Reshaping a nanobody against a cupin domain

The target is an (S)-ureidoglycine aminohydrolase cupin domain-containing protein from Amnibacterium. The site spans several of its strands and adjoining loops, where nonpolar side chains mix with acidic ones. The binder is a nanobody, numbered sequentially along its chain rather than by an antibody scheme. All structures here are computed, and every outcome is a prediction from a modeled interface, not a measurement.

Target sequence: MAVWSASSVAIDLEPVGTAEGEQFAGATDLGDFGDGSFGVWTITEGVSTDVEADEVSVILAGRGSVEDLDTGAVVQLTAGTVLRLAAGVRTRWTITEPIRKVYVVR

Starting nanobody: EVQLVESGGGLVQPGGSLRLSCAASGFTFEWYRMSWVRQAPGKGLEWVSYINDDGSYTNYADSVKGRFTISRDNSKNTLYLQMNSLRAEDTASYYCARLEGHLFLYSVWGQGTLVTVSS

This is the structural model for those sequences.
Amino acid sequence: MAVWSASSVAIDLEPVGTAEGEQFAGATDLGDFGDGSFGVWTITEGVSTDVEADEVSVILAGRGSVEDLDTGAVVQLTAGTVLRLAAGVRTRWTITEPIRKVYVVR
Amino acid sequence: EVQLVESGGGLVQPGGSLRLSCAASGFTFEWYRMSWVRQAPGKGLEWVSYINDDGSYTNYADSVKGRFTISRDNSKNTLYLQMNSLRAEDTASYYCARLEGHLFLYSVWGQGTLVTVSS
């Protein structure tokens, strides 16, 4: 049995920004879960794009939105939001308060 | 099959230059953020440089800033690292890596190309 405090896990940040400005993100992988892993992720204020992995996650803190660039759908992010991201989906993240989330990815 | 293949490494004297290439295949290269990562003999992995999907944003580790330039040509599915003013401490295997998603984890990377900086 192992336990962490998701709100306090230390996370090292790396750049993920665009021409619009700097933004940083990072994750601490806490271990394996089946053929995937789970952990805690954070991202700072800003705008960035990504191609997503197969993921389920829960937002713990922060505020922003995620746009599915193929469909145009937009999801608002606040504490308690549960995300389901399919592998290969193209996204744009617009973050107005730093996000912290718990994820399971495979 | 998703592949990244690095090339351009070799033996070079201090102060010299090399240009590394990373050829991508099996995926839509222009959609992905990319990094260069290196591993010196007997050491852990060290992040070197980052470039976003269209090349409009780049960043570098302090140890290489001002000497190395990351770039990409999305029409050729190729990532580059121009290395100038090379130093002995730059000796390492250099890997290109595809970043995937909200995760910092490198989802795909190549087999590496060795750069040796020696007098």
């Amino acid at each position: 049995m192992a336990v962490w405090s998701a709100s306090s896990v230390a996370i090292d940040l790396e750049p993920v920004g665009t021409a619009e400005g700097e933004q940083f993100a990072g994750a601490t992988d806490l271990g394996d879960f089946g053929d995937g892993s789970f952990g805690v992720w954070t991202i700072t204020e800003g705008v960035s794009t990504d191609v997503e992995a197969d993921e389920v996650s829960v937002i713990l803190a922060g505020r922003g939105s995620v746009e599915d660039l193929d469909t145009g759908a937009v999801v608002q992010l606040t504490a308690g939001t549960v995300l389901r991201l399919a592998a290969g989906v193209r996204t744009r993240w617009t973050i107005t308060e730093p996000i912290r989330k718990v994820y399971v990815v495979r | 099959e998703v592949q990244l293949v690095e090339s351009g490494g070799g033996l070079v004297q201090p102060g010299g230059s090399l240009r590394l290439s990373c050829a991508a295949s099996g995926f839509t290269f222009e959609w992905y953020r990319m990094s260069w990562v290196r591993q010196a003999p007997g050491k852990g992995l060290e992040w070197v440089s980052y470039i976003n999907d269209d090349g409009s944003y780049t960043n570098y580790a302090d140890s290489v800033k001002g000497r190395f330039t990351i770039s990409r040509d999305n029409s050729k599915n190729t990532l580059y690292l121009q290395m100038n003013s090379l130093r002995a401490e730059d000796t390492a295997s250099y890997y290109c890596a595809r970043l995937e998603g909200h995760l910092f984890l490198y989802s795909v990377w190549g087999q590496g190309t060795l750069v040796t900086v020696s007098s």

In the starting model, the binder's CDR1 forms a salt bridge from Arg33 to the target's Asp50. CDR2 lies along the target loop from Pro15 to Ala19, and CDR3 reaches Trp41, Tyr103 and Val105. Each variant is built on the running best and compared with it.

The first edit, Y106N in CDR3, is predicted to boost binding. The binder's Tyr106 only grazes the target's Glu14, and Asn106 has no lasting contact. The aromatic ring appears dispensable, although the contacts do not explain why removing it helps. The edit is carried forward.

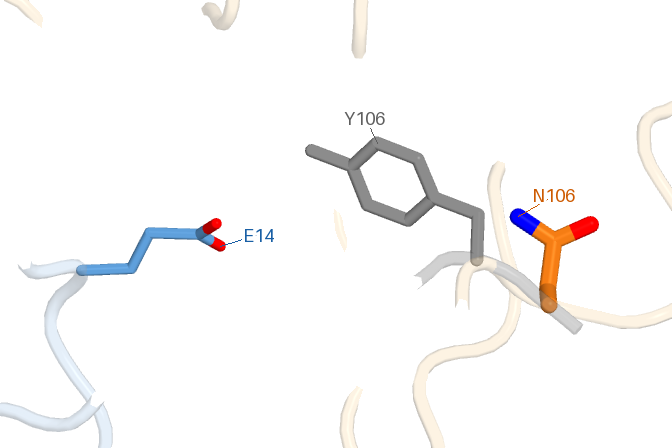
Y106N near the target's Glu14, with the old side chain in gray, the new one in orange and target residues in blue. Only one of the repeated predictions is pictured each time, with dashes for its possible hydrogen bonds; the discussion ignores those that don't recur across predictions.

E100Q, also in CDR3, gives a better predicted binder. Glu100 sits loosely beside the target's Asp50, Val51 and Ala53, whereas Gln100 rests against Glu52 and hydrogen-bonds to its backbone. Removing a negative charge from this acidic neighborhood probably helps, enough to offset hydrogen bonds lost at the binder's Tyr57 and His102. Gln100 joins the running best.

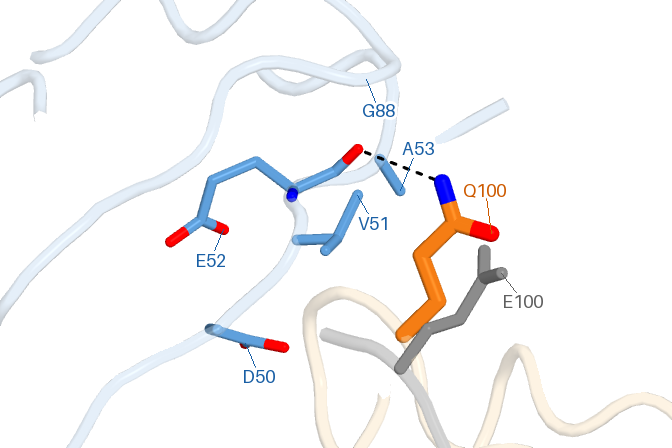
E100Q beside the target's Asp50, Val51, Glu52 and Ala53.

At the same position, Q100Y is predicted to be tolerated, with no real gain or loss. Tyrosine gives up the backbone hydrogen bond but spreads over the target's Val51, Glu52 and Ala53, and the binder's Tyr57 regains its bond to the target's Glu22. These changes may balance, with both residues avoiding the charge of glutamate. Gln100 stays.

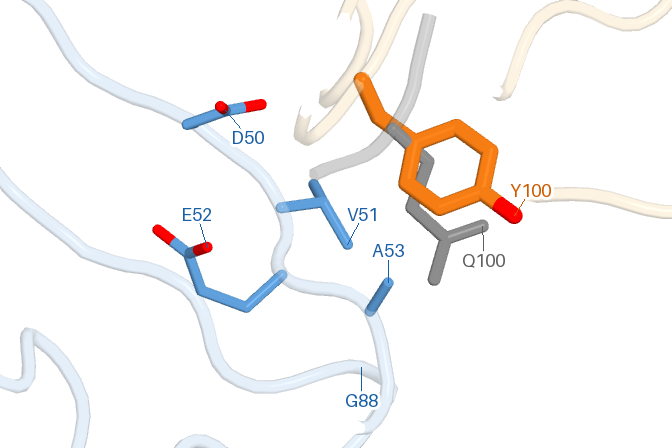
Q100Y alongside the target's Val51, Glu52 and Ala53.

L105S in CDR3 leaves predicted binding about where it was. Leu105 lies against the target's Ala27 and Asp29, while serine just brushes Asp29. Since shortening the side chain costs so little, these contacts seem to be of minor importance. The running best keeps leucine.

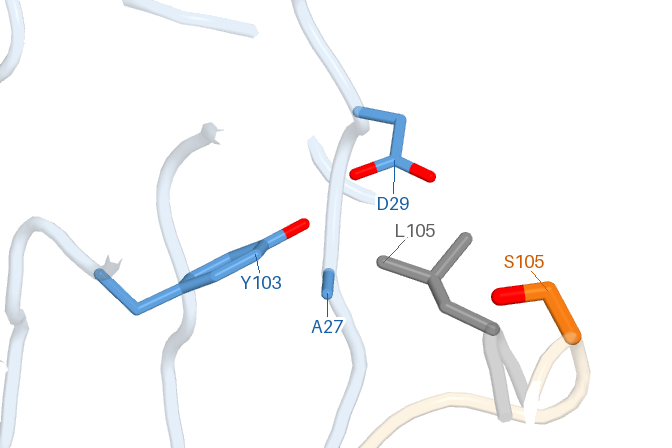
L105S near the target's Ala27 and Asp29.

The CDR3 edit H102L is predicted to be advantageous. His102 sits against the target's Trp41, Tyr103 and Val105 and hydrogen-bonds to Glu55. Leucine loses that bond but keeps the same nonpolar partners, while the binder's Leu103 gains contact with Trp41 and its Asn106 with Ala53. A hydrophobic side chain likely suits this patch better than a polar ring, which is costly to strip of water. Leu102 is retained.

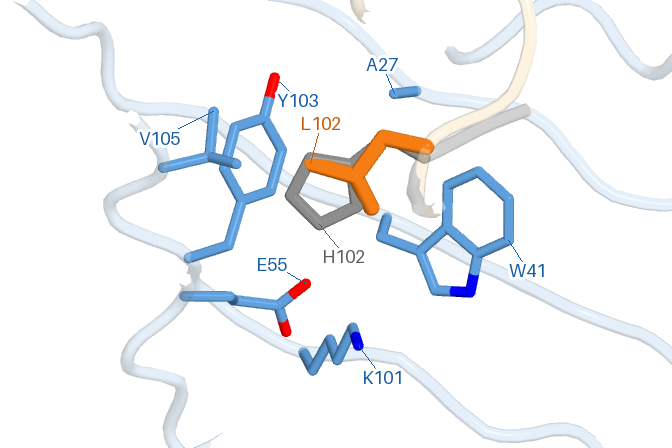
H102L among the target's Trp41, Glu55, Tyr103 and Val105.

Combining R33Q, Y50L and Q100S, one edit in each CDR, makes a poorer predicted binder. Gln33 exchanges the salt bridge to the target's Asp50 for hydrogen bonds to the backbone of Gly17 and Thr49. Leu50 touches the target's Val16 as tyrosine did, and Ser100 meets Val51 but lacks the bond to Glu52. The binder's Trp47 and Ser56 also lose their hold on the target loop. The cost cannot be assigned to any one edit, and none is kept.

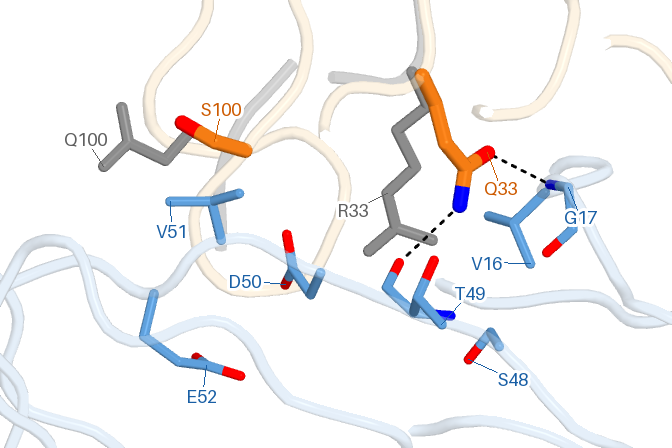
R33Q and Q100S with the target's Gly17 and the stretch from Thr49 to Glu52.

Y57V in CDR2 is predicted to diminish binding sharply. Tyr57 covers the target's Val16, Gly17, Thr18 and Glu22 and hydrogen-bonds to Glu22. Valine reaches only Gly17 and Thr18, and the neighboring Ser56 loses its bond to the backbone of the target's Ala19. With the nanobody seated this way, valine seems too short to replace the ring and its hydroxyl. Tyr57 remains.

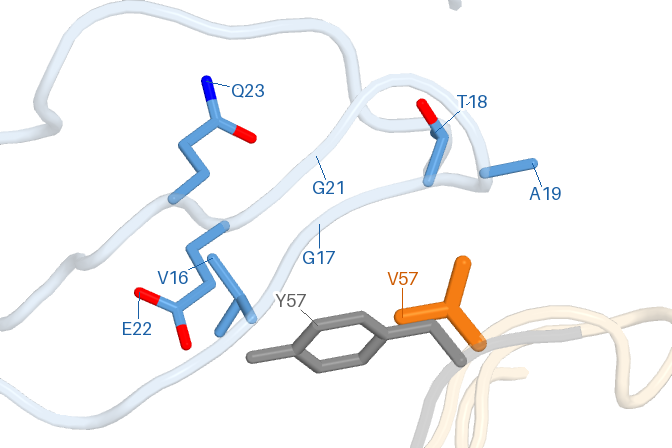
Y57V against the target's Val16, Gly17, Thr18 and Glu22.

D53E, which lengthens an acidic CDR2 side chain by one carbon, is predicted to be damaging. Both residues hydrogen-bond to the target's Thr49. Elsewhere, the binder's Leu103 loses contact with Trp41 and its Leu105 gains contact with Ala27. The unchanged local bond offers no clear explanation for the decline, and the running best keeps Asp53.

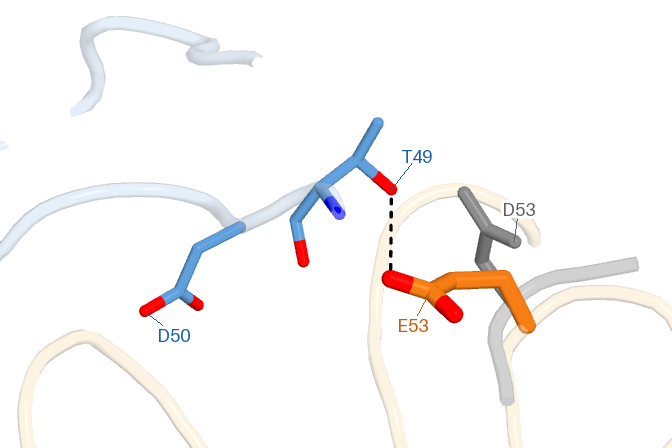
D53E next to the target's Thr49 and Asp50.

The variant carrying Y32K and R33E in CDR1 with N59E in CDR2 is a far poorer predicted binder, and it docks in a different pose. Lys32 leaves the target's Val51 for the backbone of Asp35. Glu33 has no salt bridge to Asp50 and makes only faint contacts elsewhere. Glu59 abandons Pro15 and Glu22 and ends up near the like charge of Asp70. Adding acids against an acidic surface plausibly disrupts the fit, though the edits' effects cannot be separated. All three are dropped.

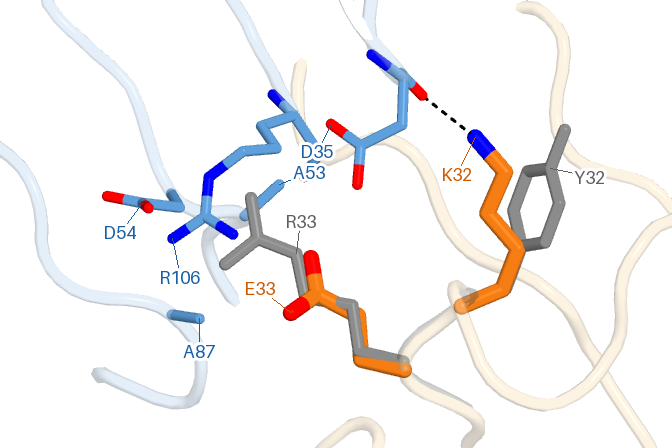
R33E and Y32K near the target's Asp35, Ala53, Asp54 and Arg106, with the old binder laid onto the new pose.

R33Y on its own is predicted to diminish binding greatly. The tyrosine leans on the target's Thr49 and hydrogen-bonds to its backbone, but the salt bridge to Asp50 is gone. The binder's Leu103 moves from Ala25 and Trp41 toward Asp50, and its Ser56 loses the bond to Ala19. In this setting, the new contacts apparently cannot make up for the charge pair. Arg33 stays.

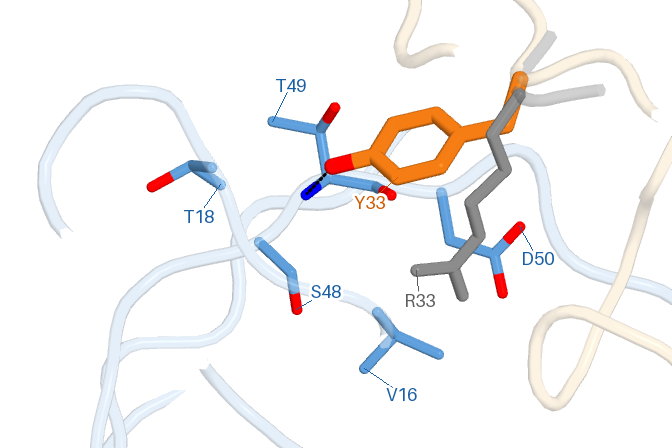
R33Y facing the target's Thr49 and Asp50.

Y57S yields a poorer predicted binder. Of the target surface that Tyr57 covers, serine touches only Thr18, and its hydroxyl does not recover the bond to Glu22. This again suggests that the present arrangement needs reach at position 57, although the contacts do not explain why serine costs less than valine did. The edit is discarded.

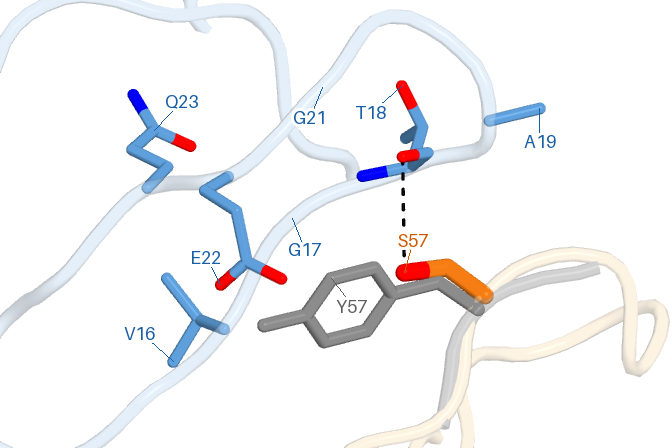
Y57S beside the target's Val16, Gly17, Thr18 and Glu22.

Enlarging a CDR1 ring with Y32W is predicted to be damaging. Either aromatic residue rests on the target's Val51, but the surroundings change. New hydrogen bonds form from the binder's Arg33, Tyr50 and Gln100, while Gly101 loses its backbone pairing with Val51, Leu102 loses contact with Trp41, and Ser56 loses its bond to Ala19. The bulkier ring may nudge CDR3 out of place, and Tyr32 is kept.

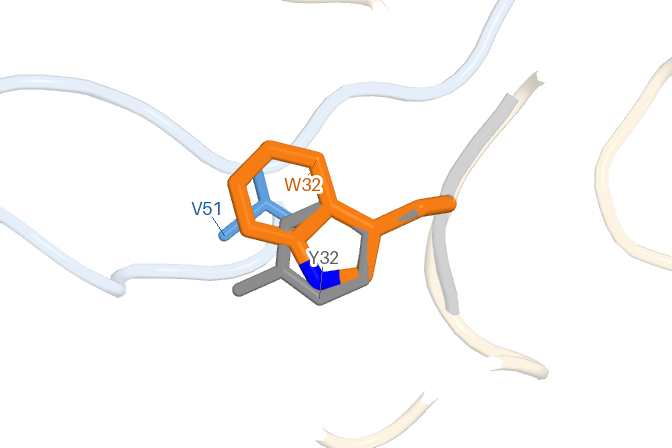
Y32W at the target's Val51.

S56Q in CDR2 makes no appreciable difference to predicted binding. Ser56 touches the target's Ala19 and hydrogen-bonds to its backbone, whereas glutamine keeps only the touch. That bond therefore seems to contribute little, and its loss in earlier variants is unlikely to account for their decline. The running best is unchanged.

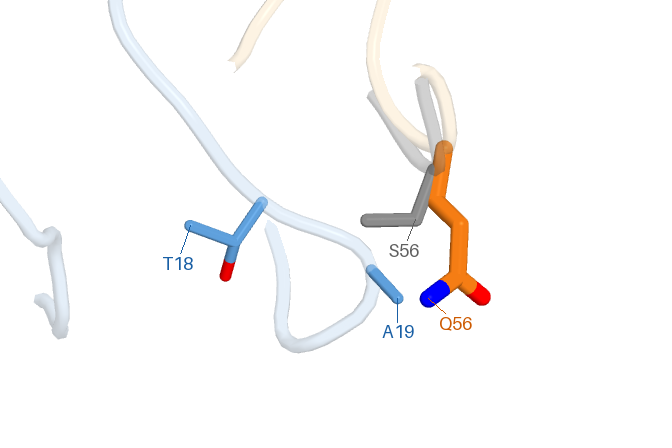
S56Q next to the target's Thr18 and Ala19.

R33L is predicted to be severely damaging. Leucine cannot pair with the target's Asp50 and scarcely reaches Thr49. In CDR3, Leu102 gains backbone hydrogen bonds and Leu103 meets Asp50, but contacts with the target's Ala25 and Asp29 disappear. As with R33Y alone, the likely cause is removal of the salt bridge without an adequate replacement, so the edit is rejected.

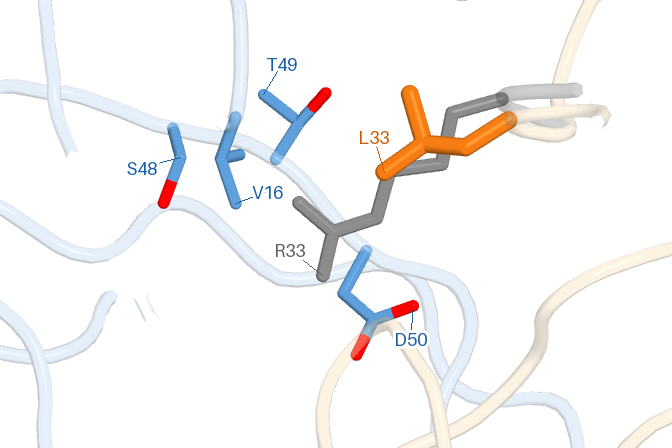
R33L near the target's Thr49 and Asp50.

L103S in CDR3 is predicted to be tolerated, scarcely changing binding. Leu103 contacts the target's Val16, Ala25 and Trp41, while serine keeps only a slight touch on Val16, and a few neighboring contacts fade too. Leucine looks well placed, yet its side chain apparently adds little. With nothing gained, Leu103 remains.

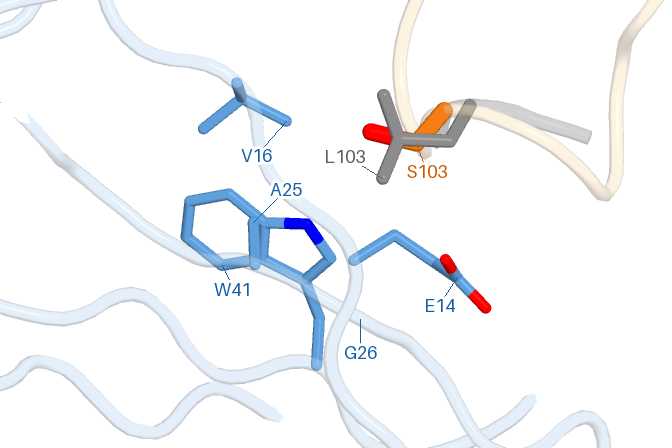
L103S among the target's Val16, Ala25 and Trp41.

Together, R33Y, D53E and Y57V are predicted to boost binding, even though each was damaging alone. The pose shifts. Tyr33, without the salt bridge, now lies on the target's Val16 and hydrogen-bonds to the backbone of Gly17. Val57 fits against Pro15, Val16 and Thr18, and Glu53 maintains the bond to Thr49. The binder's Tyr50 and Asn52 gain hydrogen bonds to the backbone of Pro15 and Gly17, respectively, while its Trp47 leaves Pro15 and its Leu102 leaves Val105.

One reading is that the smaller residue at 57 lets the target loop settle against Tyr33, while the longer glutamate keeps Thr49 within reach. The benefit belongs to the combination, which becomes the running best.

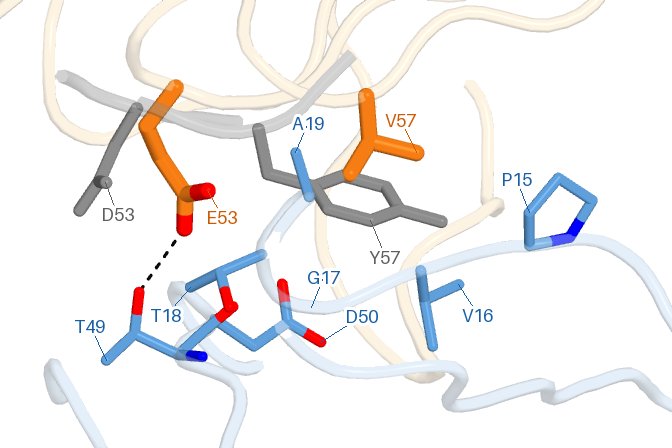
Y57V and D53E with the target's Pro15 to Ala19, Thr49 and Asp50.

L102S is predicted to diminish binding drastically. Leu102 nestles against the target's Trp41 and Tyr103, and its backbone hydrogen-bonds to Trp41 and Asp50. With serine, the model finds no reliable placement for the nanobody, so no new contacts can be described. A small polar residue probably leaves the hydrophobic patch unfilled, consistent with leucine's earlier advantage over the larger but polar histidine. Leu102 stays.

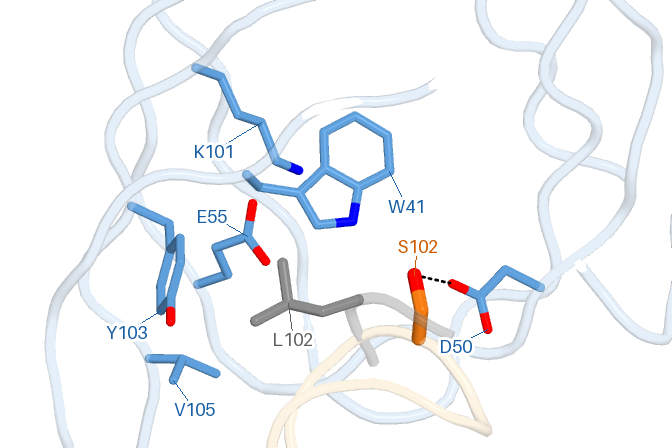
L102S with the target's Trp41, Asp50 and Tyr103.

The overall best design carries R33Y, D53E, Y57V, E100Q, H102L and Y106N. It is a far better predicted binder than the start, and its interface is modeled with confidence.

Final nanobody: EVQLVESGGGLVQPGGSLRLSCAASGFTFEWYYMSWVRQAPGKGLEWVSYINEDGSVTNYADSVKGRFTISRDNSKNTLYLQMNSLRAEDTASYYCARLQGLLFLNSVWGQGTLVTVSS

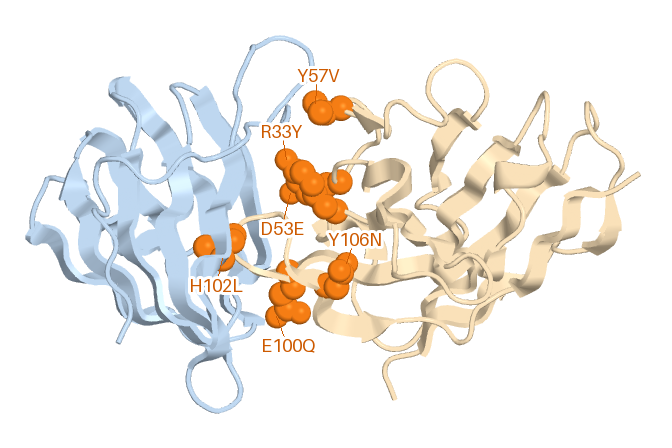
The whole final complex, with the target in pale blue, the binder in pale orange and side chains that differ from the start as orange spheres.

Against this target, the predictions favor a substantial hydrophobic side chain at binder position 102, with leucine against the target's Trp41 and Tyr103. They favor an uncharged residue at 100, either glutamine or tyrosine, beside the target's acidic stretch, and tyrosine over tryptophan at 32, against Val51. In the best model, the backbone of binder residues 101 to 103 also hydrogen-bonds to the target's Asp50 and Val51. Asparagine is preferred to tyrosine at 106, while positions 56, 103 and 105 tolerated their substitutions in the earlier pose.

Binder positions 33, 53 and 57 are best chosen as a set. Arg33, Asp53 and Tyr57 support a pose with a salt bridge to the target's Asp50. Tyr33, Glu53 and Val57 support a better predicted one that grips the loop from Pro15 to Thr18 through nonpolar contact and hydrogen bonds to its backbone. The predictions argue against exchanging just one member of the original set, putting a small polar residue at 102, or placing negative charge beside the target's Asp50 and Glu52.